# Side-chain changes in a minibinder for a PD-(D/E)XK endonuclease

A binder at this site faces two kinds of chemistry: a helix with exposed methionine, valine and leucine side chains, and a neighboring surface of mixed charge. It must cover the first without stranding polar groups on the second. The target is a group I intron-associated PD-(D/E)XK endonuclease from Bacillaceae. All structures here are computed models, so every effect on binding is a prediction, not a measurement.

Target sequence: MNEAKKNSHMVGTVSELSVMLEYAKRGYTINLPTTPARYDFIAEKDGRSVKVQVKHGSTFNGERELLGFSKTPYNKRDVDVIAMFDSNDGTIYYIPTDHVEGMTSIRLRIEPYLYSVKSEKALIAEHYKKFIG

Starting binder: MRRLTYREILIRFVETVYALNGRDPEAALRYWQRLKRRARRRAETEEDLERLETLEQQLVEFLRFIEERS

Predicted complex (target, then binder):
């Protein structure tokens, strides 16, 4: 039996549930799609809804960045917020889909640029720490 | 659409962490403590810290419940 594949799936499930808990503790009702959808859940509060897609982000580049991939380009018609979960510490970054429209990867720079050239492809993670409801 | 309550999500979260760690209470707590230590280094608000403590309390309560029934 492939334990690594089972563990990868369970880490993804932890990511989704963690993000759901953040919305739920703020009073949102969590609604899961019963058929395949581009979002993982819809968070609803006071007649408003937010379509949320969760991405399990892996650290790389010496833990300076967080990277997430999507099979299809991000589209604001299908998803309102991409919640990127850092599997190393449970931090959640909230990215408006507008900021990554048409992209198939998201790179978040977690460490500040002190002695290196700033990458135009990476988003600054500190700018995405605020909850988006 | 299927609606989930906060309690249902929390139970699933705790069960998944437990299963991820071989259904071993001490291993599950060690896994959580590792995540918590890293998250604390990045925490900037009281809300960040309260989230971590809430999840820890729920994990501990779940593990005690399992122990009492064994």
């Amino acid at each position: 039996m492939n334990e690594a594949k089972k563990n990868s799936h369970m880490v993804g499930t932890v990511s989704e549930l963690s993000v759901m808990l953040e919305y739920a503790k703020r009073g949102y009702t969590i609604n899961l799609p019963t058929t395949p959808a581009r979002y993982d859940f819809i968070a609803e509060k006071d007649g408003r809804s937010v379509k949320v897609q969760v991405k399990h982000g892996s650290t790389f580049n010496g833990e300076r960045e967080l990277l997430g991939f999507s099979k299809t380009p991000y589209n604001k018609r299908d998803v309102d917020v991409i919640a990127m979960f850092d599997s190393n510490d449970g931090t959640i970054y909230y990215i408006p889909t507008d900021h990554v429209e048409g992209m198939t990867s998201i790179r978040l720079r977690i460490e500040p640029y002190l002695y290196s050239v700033k990458s135009e492809k990476a988003l600054i993670a500190e700018h995405y720490k605020k909850f988006i409801g | 659409m299927r609606r989930l309550t906060y309690r249902e999500i929390l139970i699933r979260f705790v069960e998944t962490v437990y299963a991820l760690n071989g259904r071993d209470p001490e291993a599950a707590l060690r896994y959580w403590q590792r995540l918590k230590r890293r998250a604390r280094r990045r925490a900037e608000t009281e809300e960040d810290l309260e989230r971590l403590e809430t999840l820890e309390q729920q994990l501990v309560e779940f593990l005690r419940f399992i122990e009492e029934r064994s």

The 70-residue binder meets the target through its N-terminal loop and three helices. Each round alters the running best, initially this starting design.

## Round 1: p.Leu4Ile

Binder Leu4, in the N-terminal loop, makes a backbone hydrogen bond with target Ile30 and rests against Leu32. With isoleucine, the modelled interaction gets stronger, and this design becomes the running best. Ile4 keeps both contacts and also packs against Ile30, probably because β-branching suits an extended backbone and brings bulk closer to that neighbor.

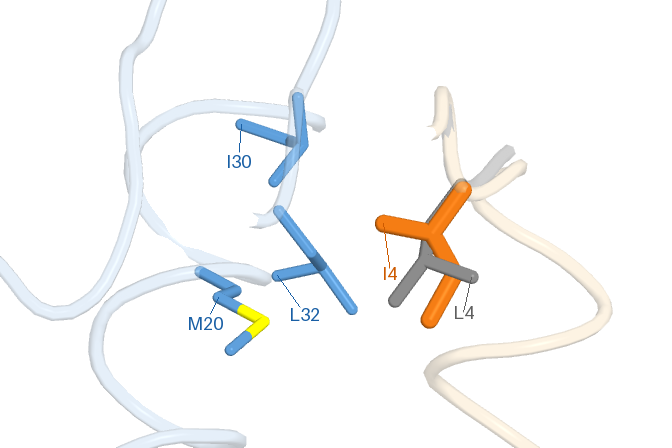
Close-up of p.Leu4Ile with target Met20, Ile30 and Leu32, showing the old side chain in gray, the new in orange and target residues in blue. The close-ups each come from a single predicted structure, whose polar contacts are dashed; the text counts only contacts that most of the models share.

## Round 2: p.Arg2Ile and p.Arg42His

Binder Arg2 pairs its backbone with target Leu32, while Arg42, in helix 2, now only grazes target Thr91 and Lys129. The pair is predicted to impair binding and is dropped. Ile2 adds contact with target Thr34 and His42 hydrogen-bonds to Asp89, so the contacts do not explain the decline.

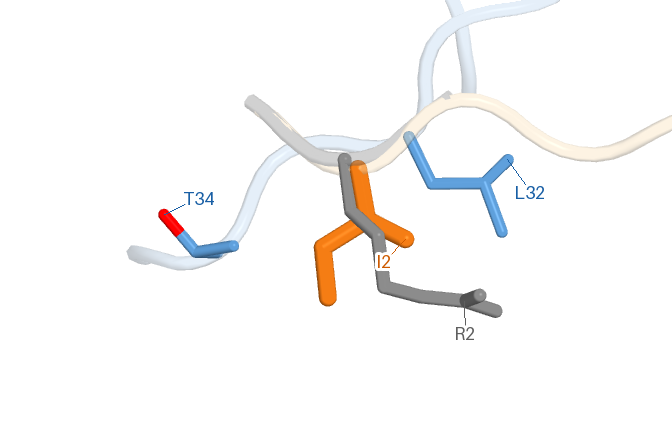
The p.Arg2Ile change beside target Leu32 and Thr34.

## Round 3: p.Arg42Leu

Leucine alone replaces the lightly engaged binder Arg42. The modelled interaction gets much weaker, and arginine stays. Leu42 finds no lasting partner. Arginine's charge may matter even without close contact, since in the starting model it forms salt bridges with target Asp86 and Asp89.

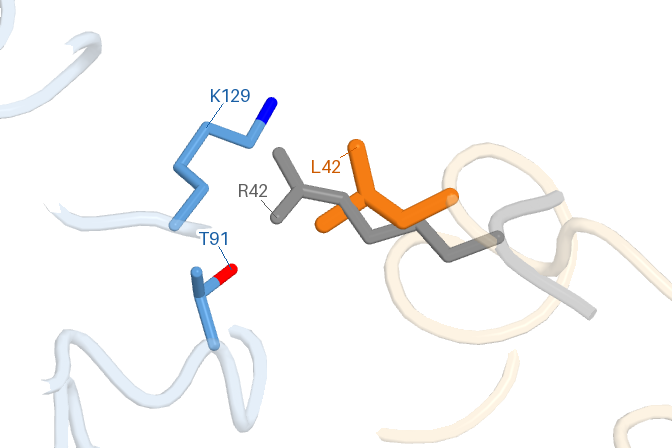
The p.Arg42Leu change with target Thr91 and Lys129.

## Round 4: p.Ile9Val and p.Leu20Asp

In helix 1, binder Ile9 touches target Leu17, Met20, Leu21 and Ile30, and binder Leu20 covers target Asn7, Met10 and Val11. The variant is expected to be a weaker binder and is set aside. Val9 loses Ile30, while Asp20 abandons all three partners and merely brushes target Val14. A carboxylate beside nonpolar surface is a plausible cost, though it is not tested alone.

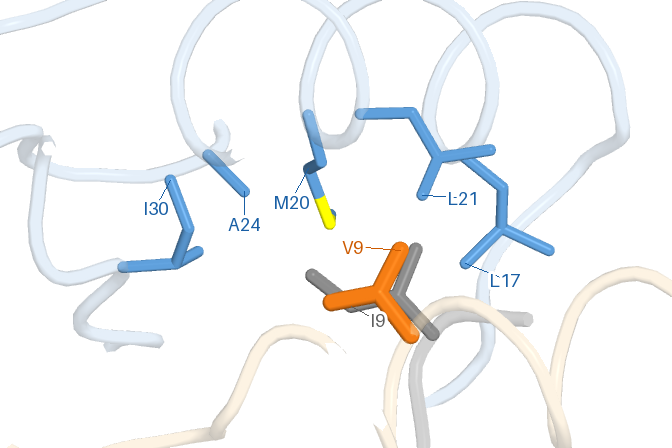
The p.Ile9Val change among target Leu17, Met20, Leu21, Ala24 and Ile30.

## Round 5: p.Leu20Phe and p.Arg42Trp

Aromatic rings replace binder Leu20, on the patch around target Met10, and Arg42, near target Thr91. The combination is computed to be highly unfavorable and is discarded. Phe20 loses target Val11, while Trp42 lies against Ser18, Leu21 and Glu22, hydrogen-bonding to the last. These contacts may not repay the lost charge, consistent with the other replacements of Arg42.

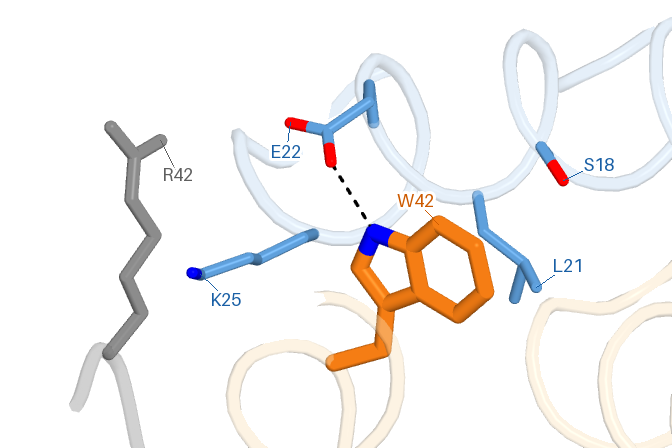
The p.Arg42Trp change with target Ser18, Leu21, Glu22 and Lys25, the old binder laid onto the new pose.

## Round 6: p.Leu10Ile and p.Tyr31Gln

Binder Leu10, in helix 1, and Tyr31, in helix 2, only skim target Leu21 and Val14, respectively. Changing both is predicted to impair binding severely, so neither change is kept. Ile10 packs against target Leu21, but binder Phe13 loses that contact, and Gln31 has no stable partner. The original residues may help position the binder's helices.

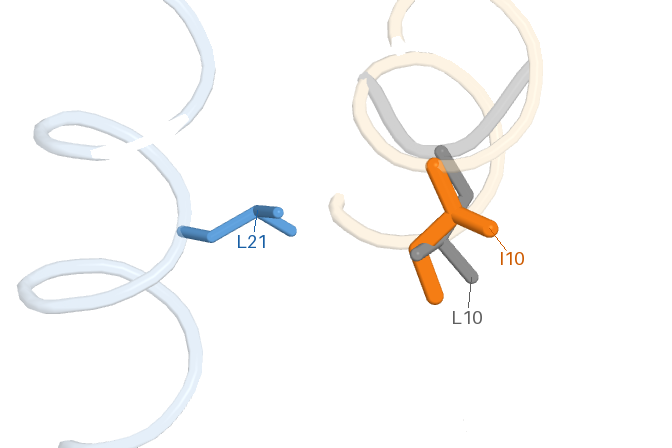
The p.Leu10Ile change next to target Leu21.

## Round 7: p.Arg3Tyr

Binder Arg3 lies against target Thr29, a strand residue. With tyrosine, the modelled interaction gets weaker, and Arg3 remains. Tyr3 retains Thr29, but distant contacts disappear, including the salt bridge from binder Arg38 to target Asp89. The local packing offers no clear cause.

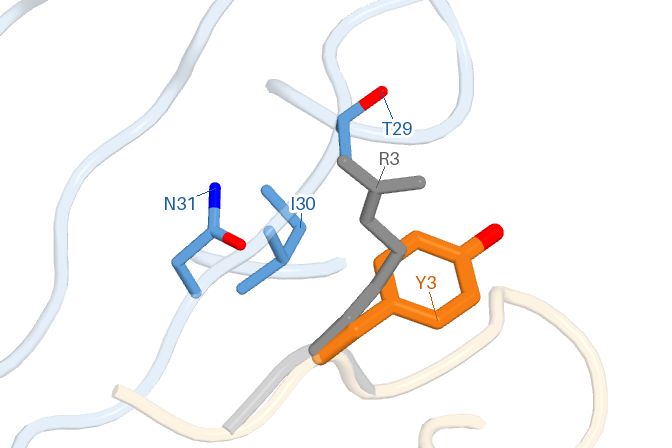
The p.Arg3Tyr change with target Thr29, Ile30 and Asn31.

## Round 8: p.Ile9Val and p.Arg38Ser

Binder Ile9 occupies the nonpolar patch around target Met20, and Arg38, in helix 2, forms a salt bridge with target Asp89. Predicted binding is essentially unchanged, and the running best stands. Val9 keeps only target Met20 and Leu21. Ser38 hydrogen-bonds to target Thr91, while binder Arg41 takes over the Asp89 bridge, which may compensate.

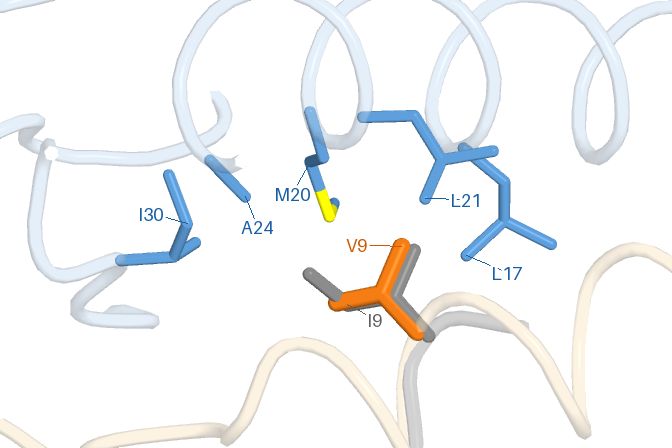
The p.Ile9Val change with target Leu17, Met20, Leu21, Ala24 and Ile30.

## Round 9: p.Arg3Gln and p.Arg51Tyr

Binder Arg3 touches target Thr29, and Arg51, in helix 3, packs against target Lys25 and hydrogen-bonds to its backbone. The pair is computed to be roughly neutral and is not adopted. Gln3 makes only glancing contacts, while Tyr51 trades the hydrogen bond for packing on target Leu21, perhaps an even exchange.

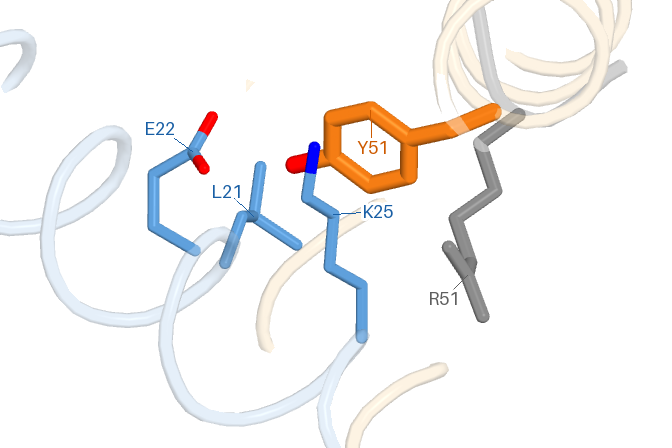
The p.Arg51Tyr change near target Leu21, Glu22 and Lys25.

## Round 10: p.Arg12Leu and p.Arg38Met

Binder Arg12, in helix 1, leans on target Leu17, and Arg38 pairs with target Asp89. A weaker binder is expected, so both arginines stay. Leu12 retains Leu17, and Met38 touches target Asp89 and Gly90 without a salt bridge. Unlike in round 8, no substitute polar contacts appear, which may contribute.

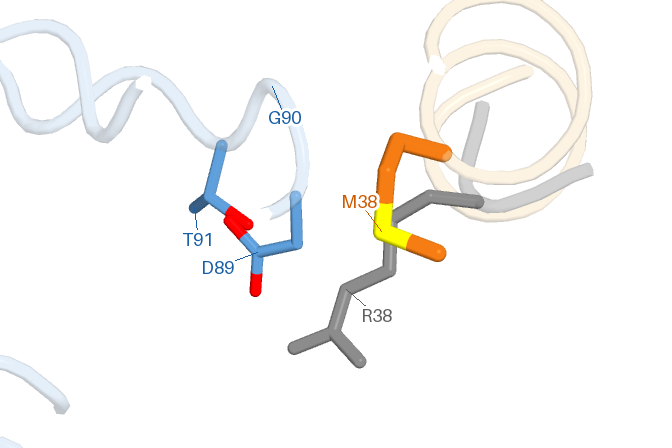
The p.Arg38Met change against target Asp89, Gly90 and Thr91.

## Round 11: p.Arg3His and p.Arg51Ile

Binder Arg3 and Arg51 contact target Thr29 and Lys25, respectively. These changes are computed to be unfavorable and are not carried forward. His3 adds a hydrogen bond to the backbone of target Ile30, whereas Ile51 loses the one to Lys25. Binder Ile9 and Phe13 also shed nonpolar contacts, suggesting a poorer fit of helix 1.

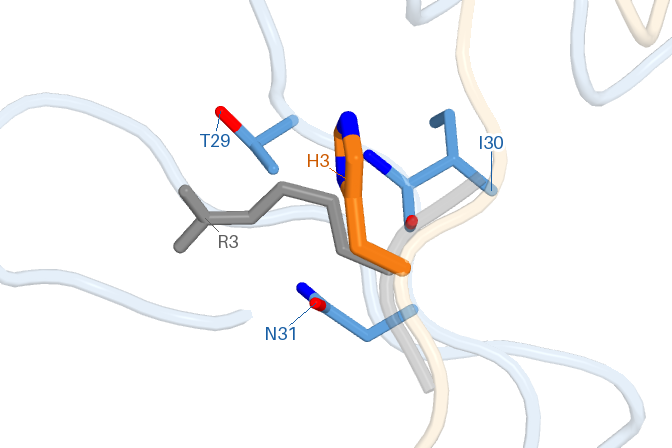
The p.Arg3His change beside target Thr29, Ile30 and Asn31.

## Round 12: p.Tyr6Asp and p.Ala19Ile

In helix 1, binder Tyr6 spans target Leu21, Ala24 and Lys25, while Ala19 hardly reaches target Met10. The modelled interaction gets weaker, leaving the running best in place. Ile19 now packs against Met10, but Asp6 only grazes Ala24. Losing the ring's broad coverage probably outweighs that gain.

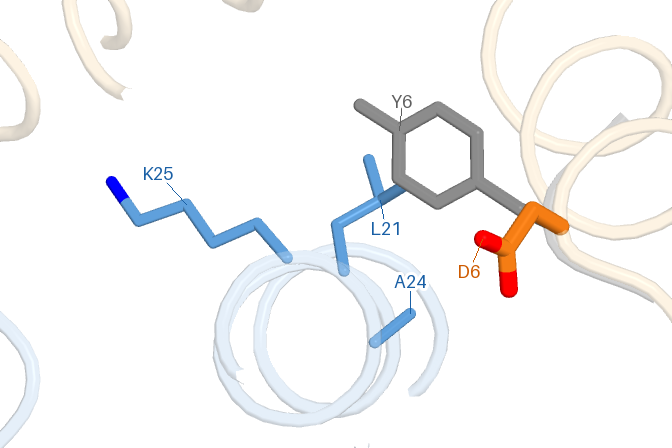
The p.Tyr6Asp change with target Leu21, Ala24 and Lys25.

## Round 13: p.Phe13Leu and p.Asn21Thr

Binder Phe13, in helix 1, sits on target Leu17 and Leu21, while binder Asn21 has no consistent target partner. The pair is predicted to improve binding and becomes the running best. Leu13 contacts target Val14 and Leu17, and Thr21 remains unengaged. Leucine may fit this stretch of helix better, although an indirect effect of threonine cannot be excluded.

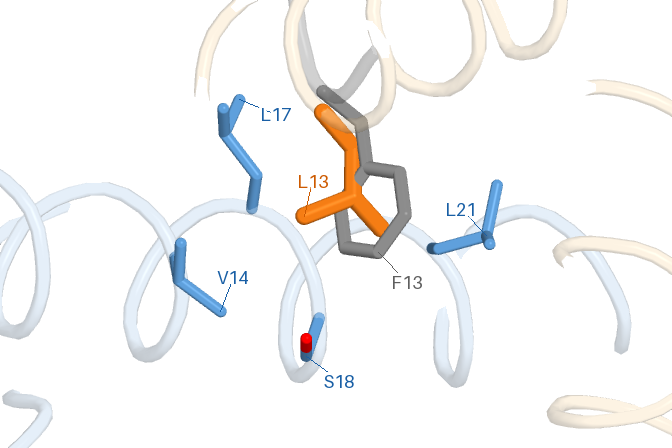
The p.Phe13Leu change among target Val14, Leu17, Ser18 and Leu21.

## Round 14: p.Arg12Lys

Binder Arg12 rests on target Leu17. Lysine leaves the modelled interaction about as strong, and arginine is retained. Lys12 makes the same contact, presumably because both residues offer an aliphatic stem with a positive tip.

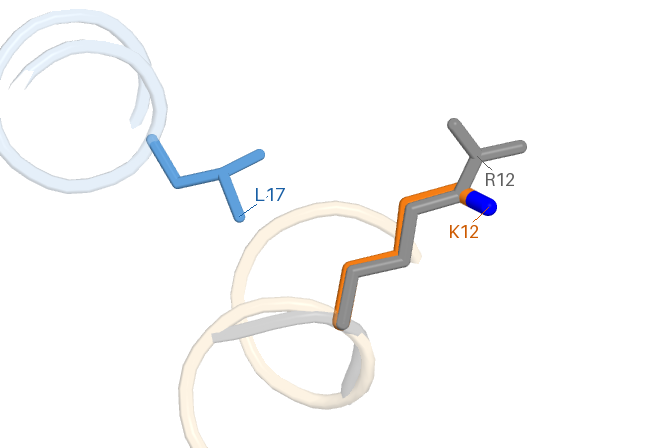
The p.Arg12Lys change beside target Leu17.

## Round 15: p.Leu13Met and p.Arg51Tyr

Binder Leu13 touches target Val14 and Leu17. Arg51 now forms a salt bridge with target Glu22, hydrogen-bonds to the Gly90 backbone and contacts Ile92. The variant is expected to be a much weaker binder and is discarded. Met13 adds target Ser18, while Tyr51 moves to Leu21 and Lys25. Tyrosine displaces more polar interactions than in round 9, which may explain the contrast, though methionine could also contribute.

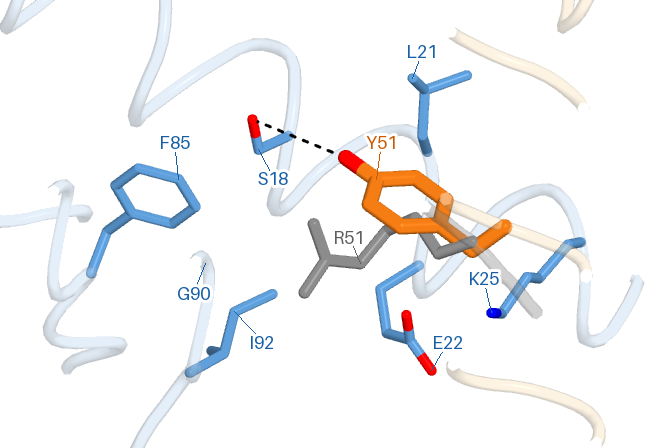
The p.Arg51Tyr change with target Ser18, Leu21, Glu22, Lys25, Phe85, Gly90 and Ile92.

## Round 16: p.Ile9Val and p.Thr16Trp

Binder Ile9 touches target Leu17, Met20, Leu21 and Ile30, and Thr16, further along helix 1, meets target Met10, Thr13 and Val14. Together the changes are computed to be favorable, and both are kept. Val9 gives up Ile30. Trp16 spreads across target His9, Met10, Thr13 and Leu17, while binder Val17 picks up Val14. The indole's broad surface is a plausible source of the gain, but neither change is tested alone.

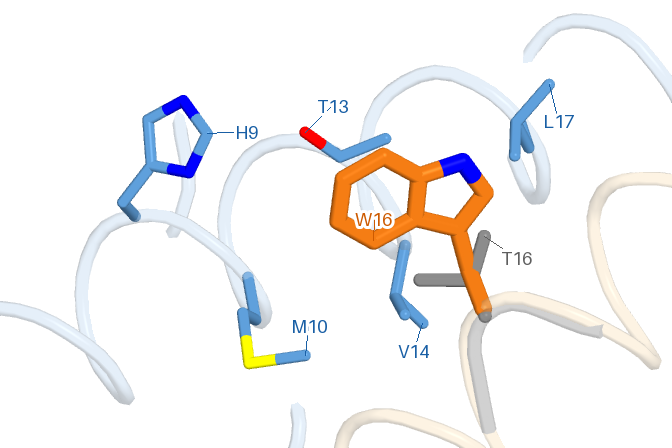
The p.Thr16Trp change over target His9, Met10, Thr13, Val14 and Leu17.

## The final design and what the target asks of a binder

The overall best combines p.Leu4Ile, p.Ile9Val, p.Phe13Leu, p.Thr16Trp and p.Asn21Thr. It is expected to be a far stronger binder than the starting design, and its interface is modelled with confidence.

Final binder: MRRITYREVLIRLVEWVYALTGRDPEAALRYWQRLKRRARRRAETEEDLERLETLEQQLVEFLRFIEERS

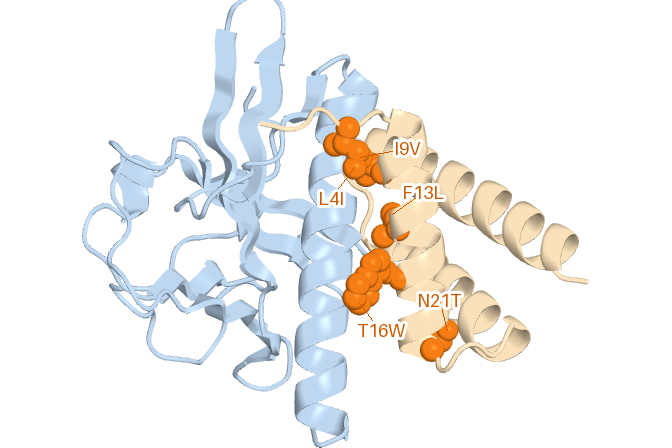
The final complex, with the target pale blue, the binder pale orange and side chains that differ from the start as orange spheres.

The predictions favor a binder loop that pairs its backbone with target Ile30 and Leu32, with isoleucine at position 4. Along the target helix from His9 to Lys25, they favor a largely nonpolar binder face: Tyr6, valine or isoleucine at 9, Leu13, Trp16 and Leu20. Position 12 accepts arginine or lysine.

Near target Glu22 and Asp89, the models favor binder Arg42 and Arg51, together with polar contacts from position 38. They argue against uncharged replacements at 42 and, from paired changes only, against aspartate at 6 or 20 and phenylalanine at 20. Lightly engaged residues also deserve caution, since replacing Arg42 alone, or Leu10 with Tyr31, is predicted to impair binding severely.